# Side-chain choices in a minibinder against ribonuclease VapC

The target is an archaeal ribonuclease, VapC.

Target sequence: MYVETDFLVALLKEEDWLRDAALRSLDEHDDIHTSILSYAEVLVLFYDREASAYEIDAPRAVANLLELVPIEPAPHEDAVLAATVFIDEHGLTPFDALHAGVAATNDETVLSSDRAYDSVGLDRQPLDSDETS

Starting binder sequence: SKEREKLEKEAKEKKEKLREIIEKLKDGFDPEAGKEGMKVIMELLIKVAKLKDEKLAKEFFRLMVELAEVFKKQFEEAAANQ

The two are predicted to dock like this:
């Protein structure tokens, strides 16, 4: 299953509301992976000195994250072409459109709490379904 | 048309800006440049979508991959320098 940036954030932040669901998903599935786009977003989110650069304080935790959620497969041109359609025809934000493009061109289920992926016709496995328990 | 030429000019400017940011990020960890790079990527992709130019979309893809590889390297270096 393809995961996007929020899954990585859930594994990195101790207080993230999706943390338990993300950890359980890693235990239940051995095929969870992402693209380099998710890791690029994490770098920006957690190294922003004005917002919360302090929240990623353990480089070893980040190195272990790459082992838990590998980067596979690499993005390809068709993902970008699909993303342009998702932006123009469905109004997705650019990064949501890129994630949707990667998942769509690889015929992958998206494991995410973001309902935007439902709106573009992707199969989404809810990440946040365990929250209500 | 004039509107398309303006959009193409803006996309070209964003491409050049993105190349400059990628070169800055190769020199070391720079969260401000990283944030700007992600903003420029988003703005450029919107223009690429409007232009419907396959050559430009392929150029965008290559720049996106370059930026992503630079981010990956910075992430790995941060982990190794612990």

Every structure and binding outcome here comes from computation, and none has been measured.

## Helix 2 and the loop before it

The binder with Phe29 to Asp is predicted to underperform the starting design, our initial baseline. Phe29 sits in the loop before helix 2 and has no consistent partner on the target, yet the Asp mutant cannot be placed on VapC with confidence. The contacts don't explain the drop. Phe29 stays.

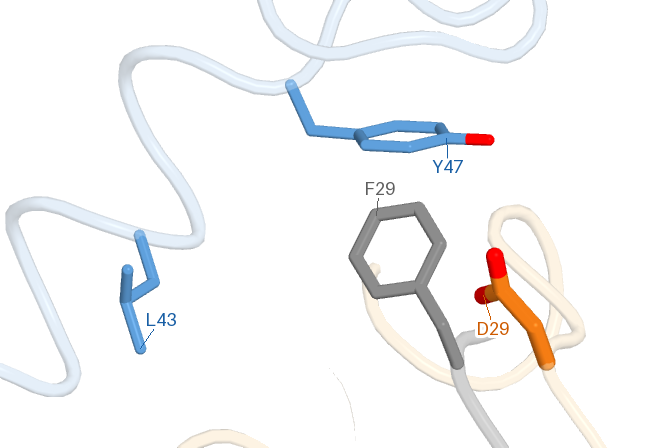
Binder Phe29 to Asp, with the old side chain in gray, the new one in orange, and target residues Leu43 and Tyr47 in blue. Only one of the repeated predictions is pictured each time, with dashes for its possible hydrogen bonds; the text goes by what most predictions agree on, which may be fewer bonds.

Let's talk about Lys35 to Glu, in the binder's helix 2. It helps predicted binding. The lysine rests against target Val44, whereas the glutamate lies against target Tyr47 and forms a salt bridge with target Arg49. An acid probably suits the neighborhood of that arginine better than another positive charge does. Farther away, binder Lys58 gains a salt bridge with target Glu77. This mutant becomes the baseline.

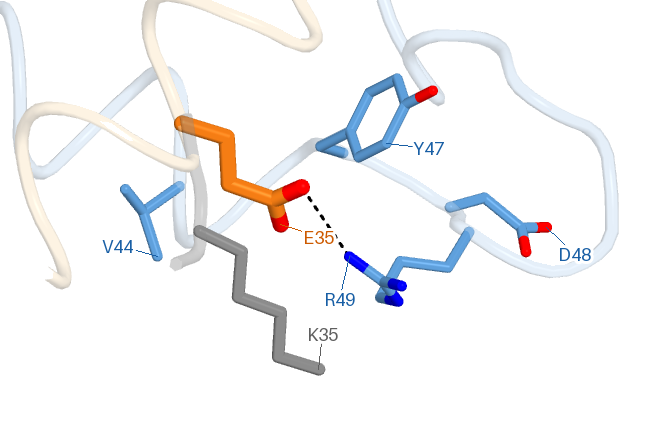
Binder Lys35 to Glu, with target Val44, Tyr47, Asp48 and Arg49.

According to the structural model, Ile46 to Val leaves binding essentially unaffected. This helix 2 isoleucine sits against target Pro94, and valine, one carbon smaller, only grazes it. A snug fit here seems to matter little, perhaps because neighboring binder residues also cover the proline. The baseline keeps Ile46.

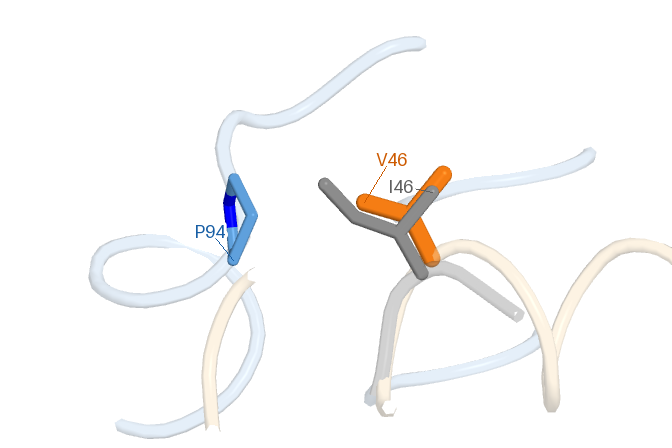
Binder Ile46 to Val, beside target Pro94.

## The face of helix 3 and the loop at position 29

The Met64 to Arg mutant loses a great deal of predicted affinity. From the middle of helix 3, the methionine reaches target Leu37, Val80 and Leu98. With arginine, the model finds no reliable binding arrangement. The likely problem is that a large, charged group faces a hydrophobic patch that cannot make up for the water it would have to shed. Met64 stays.

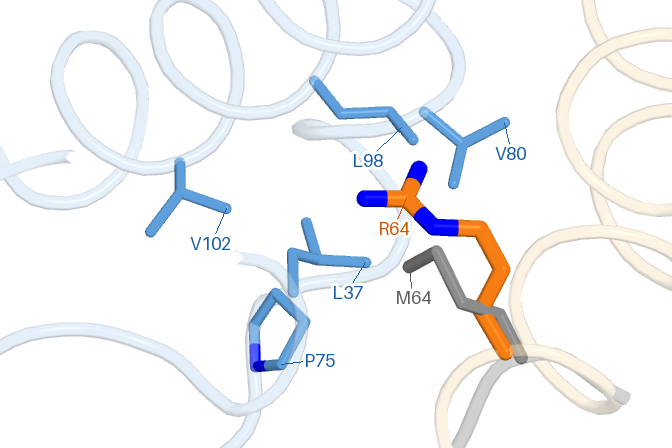
Binder Met64 to Arg, overlaid on the baseline pose, with target Leu37, Val80 and Leu98.

The binder with Phe71 to Pro falls far below the baseline in the predictions. Phe71, also in helix 3, covers target Ala40, and the proline mutant has no well-defined placement. Proline removes the ring and also lacks the backbone NH that a helix uses for hydrogen bonding, so lost packing and a distorted helix could both contribute. The mutation is dropped.

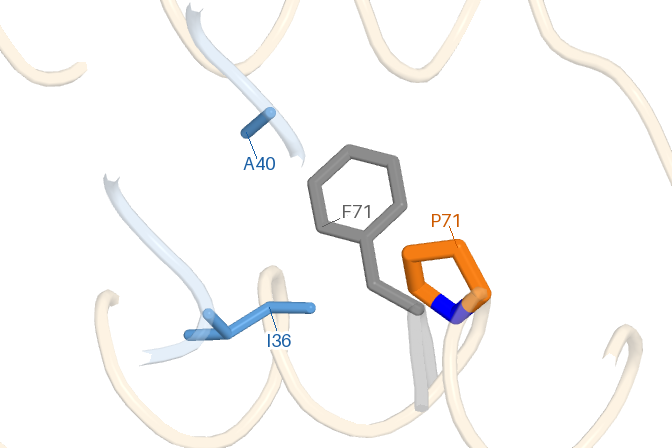
Binder Phe71 to Pro, overlaid on the baseline pose, with target Ile36 and Ala40.

Now take Phe29 to Glu, back in the binder's loop. It hurts predicted binding badly. In the current baseline, Phe29 leans on target Pro59. Glutamate finds no lasting contact, and the bridge from binder Lys58 to target Glu77 disappears. Since Asp also fares poorly, this loop may favor a hydrophobic residue over an acid. The Pro59 contact is unlikely to be the whole reason, because the Asp mutant comes from a design without it. Phe29 is retained.

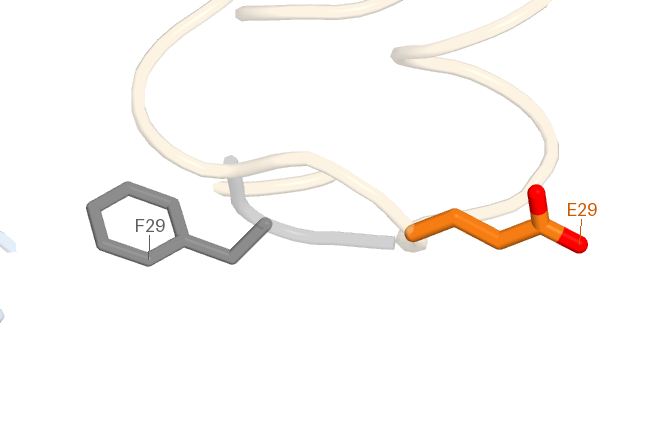
Binder Phe29 to Glu, with the old binder overlaid on the new pose and no target residue close enough to draw.

In the model, Phe61 to Leu decreases binding. This helix 3 ring spreads across target Pro75, His76, Glu77 and Val80. Leucine keeps the rest but misses Pro75, and a new contact between binder Glu35 and target Val44 doesn't make up the difference. This stretch of the target appears to reward the reach of a broad, flat ring, and Phe61 stays.

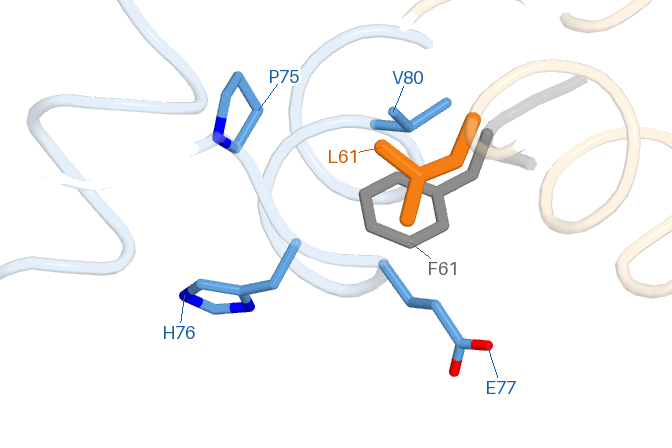
Binder Phe61 to Leu, with target Pro75, His76, Glu77 and Val80.

## Helix 3 against target Ile36, Tyr39 and Leu43

The Phe75 to Tyr mutant suffers a large loss of computed affinity. The binder's phenylalanine nestles among target Ile36, Tyr39, Leu43 and Val62, but with tyrosine the complex becomes uncertain. The only chemical difference is a hydroxyl, which suggests that this largely nonpolar site lacks either the room or a hydrogen-bond partner for it. The baseline keeps Phe75.

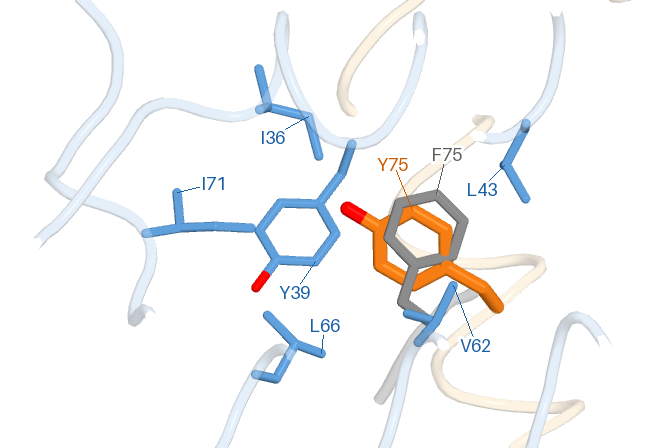
Binder Phe75 to Tyr, among target Ile36, Tyr39, Leu43 and Val62.

The binder with Lys72 to Ile is predicted to outbind the baseline by a wide margin. The lysine merely brushes target Ile36, while isoleucine fits against target Ile36, Tyr39 and Leu43. Its helix 3 neighbors gain too: Phe75 now reaches target Tyr54 and Ala58, and Glu76 meets target Leu66. A branched hydrocarbon probably covers this greasy surface better than a flexible, charged chain, and it may help seat this end of the helix. Ile72 joins Glu35 in the baseline.

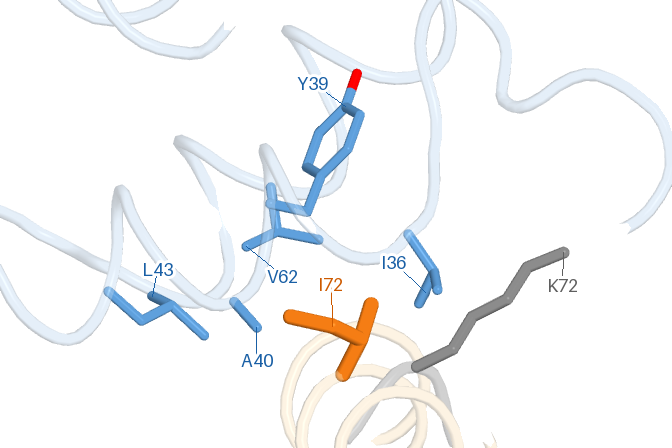
Binder Lys72 to Ile, with the old binder overlaid on the new pose, near target Ile36, Tyr39 and Leu43.

## The methionines near target Phe95 and Leu98

Let's look at Met64 to Ser. It makes no real difference to predicted binding. In this baseline the methionine contacts target Leu37 and Leu98. Serine hardly reaches Leu37, but binder Phe61 picks up target Leu98, which may compensate. That puts the arginine result in context: although the baselines differ, its penalty probably comes from adding charge and bulk more than from removing methionine. Met64 is carried forward.

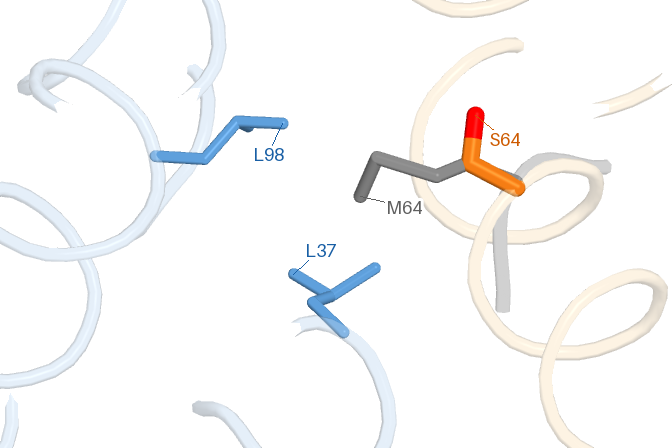
Binder Met64 to Ser, with target Leu37 and Leu98.

According to the model, Met42 to Phe weakens binding. Either side chain at this helix 2 position lies against target Phe95, so the ring gains no new partner. Elsewhere, binder Phe61 gains target Leu98, while binder Phe60 loses target Val80. The stiffer, bulkier residue may shift how the helices sit, though the contacts give no clear cause. Met42 stays.

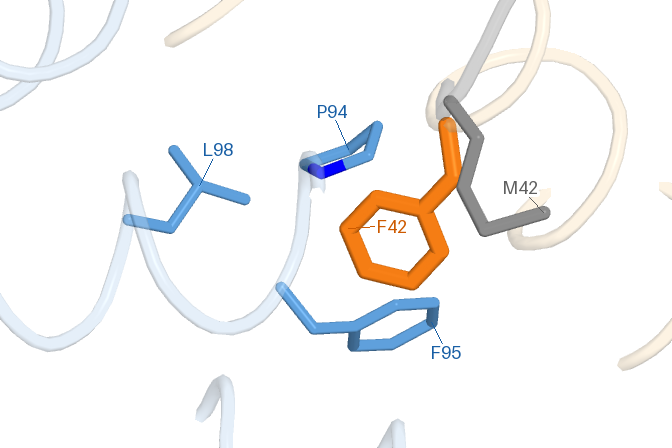
Binder Met42 to Phe, with target Pro94, Phe95 and Leu98.

## The cluster at binder positions 71, 72 and 75

The Ile72 to Ala mutant loses much of its predicted affinity. Isoleucine spans target Ile36, Tyr39 and Leu43, whereas alanine makes no persistent contact, and binder Glu76 comes away from target Leu66. Alanine is nonpolar and very comfortable in a helix, so the benefit of Ile72 seems to depend on filling the space, beyond simply removing lysine's charge. Ile72 remains.

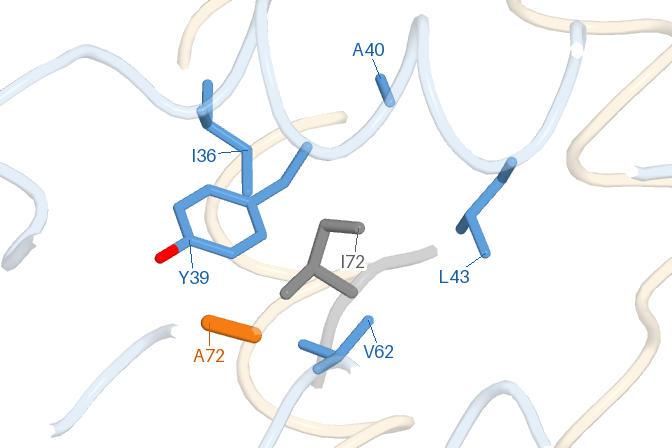
Binder Ile72 to Ala, with target Ile36, Tyr39 and Leu43.

The binder with Ile72 to Pro is expected to underperform the baseline severely. Proline still touches target Ile36 but gives up Tyr39 and Leu43, and binder Phe75 loses target Tyr54. Like alanine, it is probably too short to cover the patch, and it may bend helix 3 as well. The baseline is unchanged.

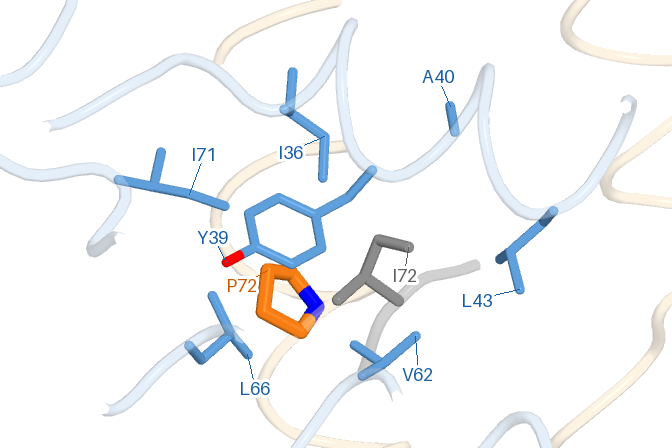
Binder Ile72 to Pro, with target Ile36, Tyr39, Leu43 and their neighbors.

Consider Phe75 to Asp. It does major harm to modelled binding. The binder's ring now lies among target Leu43, Tyr54, Ala58, Pro59 and Val62, and with aspartate no trustworthy complex emerges. A short, charged side chain is a poor substitute in such surroundings. Together with the tyrosine result, this points to a site that prefers a large, fully nonpolar group. Phe75 stays.

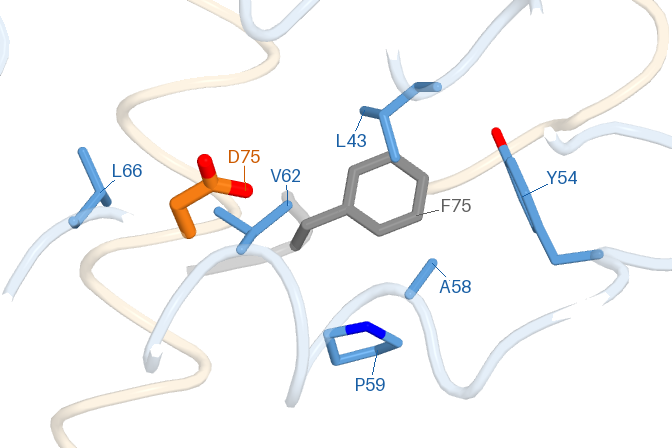
Binder Phe75 to Asp, overlaid on the baseline pose, with target Leu43, Tyr54, Ala58, Pro59 and Val62.

The structural model says that Phe71 to Leu decreases binding. Here the phenylalanine presses on target Leu43, while leucine only skims target Ala40 and Leu43. Binder Ile72 also loses target Leu43, and binder Phe75 loses target Val62. These binder side chains seem to work as a unit, with the ring at 71 supporting its neighbors. Neither leucine nor proline replaces it, and Phe71 is kept.

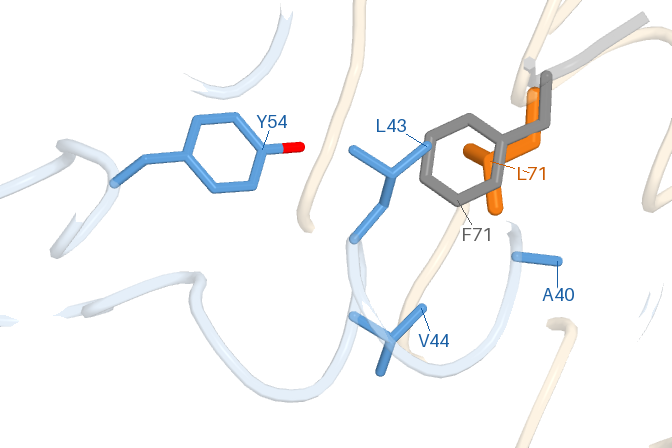
Binder Phe71 to Leu, with target Ala40, Leu43, Val44 and Tyr54.

## The rims and the middle of the interface

The Pro31 to Ile mutant loses predicted affinity. At the start of helix 2, both residues contact target Tyr47 and Tyr54, so the differences lie elsewhere. Binder Glu35 gains a hydrogen bond to target Tyr54, but binder Glu32, Met38 and Phe60 lose their packing against target Tyr47, Phe95 and Val80, respectively. Proline often suits the first turn of a helix, and here it may help set the helix's position. Pro31 stays.

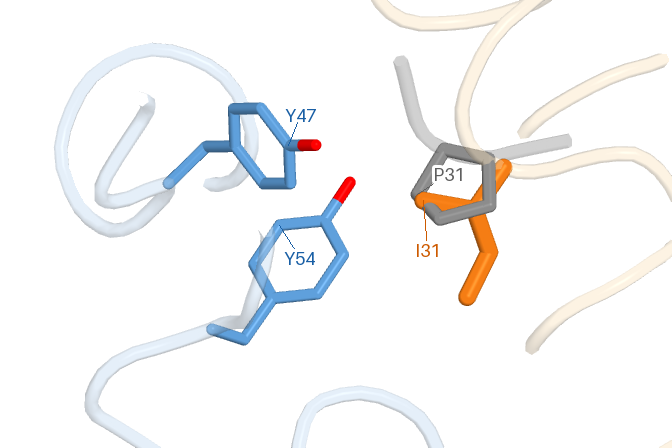
Binder Pro31 to Ile, with target Tyr47 and Tyr54.

The binder with Ala68 to Leu outbinds the baseline in the predictions. In the middle of helix 3, alanine reaches only target Ile36, while leucine extends to Leu37 as well, taking over that contact from binder Met64. Binder Met38 gains target Glu41, and binder Val48 gains target Thr84. Fuller hydrophobic packing plausibly explains the improvement, even though binder Glu54 ends up near the like charge of target Asp78. Leu68 enters the baseline.

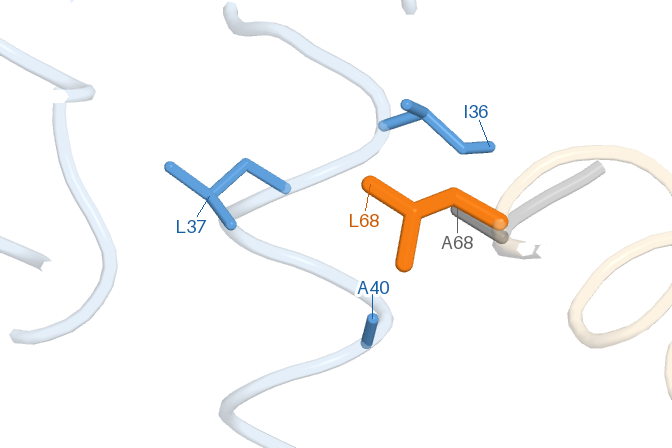
Binder Ala68 to Leu, with target Ile36, Leu37 and Ala40.

Let's turn to Glu54 to Val, early in helix 3. It leaves predicted binding about the same. Valine keeps the glutamate's contact with target Leu81 and removes the negative charge near target Asp78. That repulsion may cost little to begin with, since water can screen charges at the edge of an interface. Glu54 is retained.

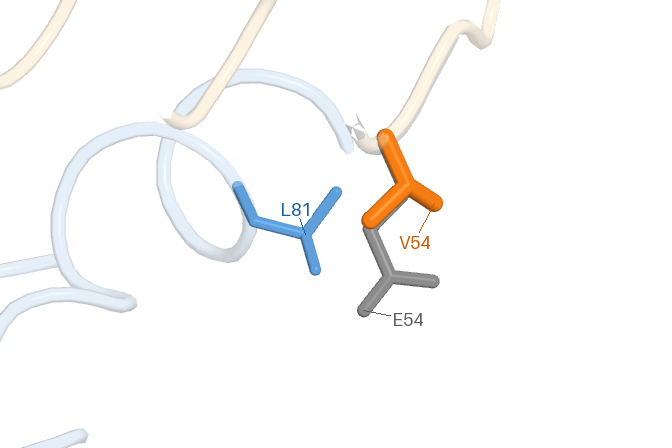
Binder Glu54 to Val, beside target Leu81.

## The interface as a whole

The best design in the series carries Lys35 to Glu, Ala68 to Leu and Lys72 to Ile. It is predicted to bind far better than the starting design, and its interface is modelled with confidence.

Final binder sequence: SKEREKLEKEAKEKKEKLREIIEKLKDGFDPEAGEEGMKVIMELLIKVAKLKDEKLAKEFFRLMVELLEVFIKQFEEAAANQ

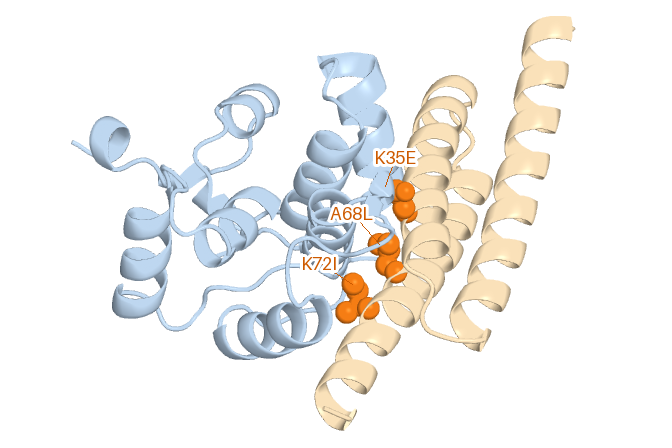
The final complex, with VapC in pale blue, the binder in pale orange, and the side chains that differ from the start as orange spheres.

Above all, the predictions favor substantial nonpolar side chains along helix 3, facing the target surface around Ile36, Leu37, Tyr39, Leu43 and Val62. On the binder, that means Leu at 68, Ile at 72, and Phe at 71 and 75. They also favor Phe at 61, against the target stretch from Pro75 to Val80. In helix 2, they prefer Pro at 31, a flexible Met at 42, and an acid at 35 to pair with target Arg49. Binder positions 46, 54 and 64 look more forgiving, accepting Val, Val and Ser, respectively.

The predictions argue against acids at binder position 29, arginine at 64, polar groups at 75 (even a single hydroxyl), and proline within helix 3 at 71 or 72. Hydrophobic residues also have to fit: going smaller at 61, 71 or 72, or bulkier at 42, lowers predicted binding.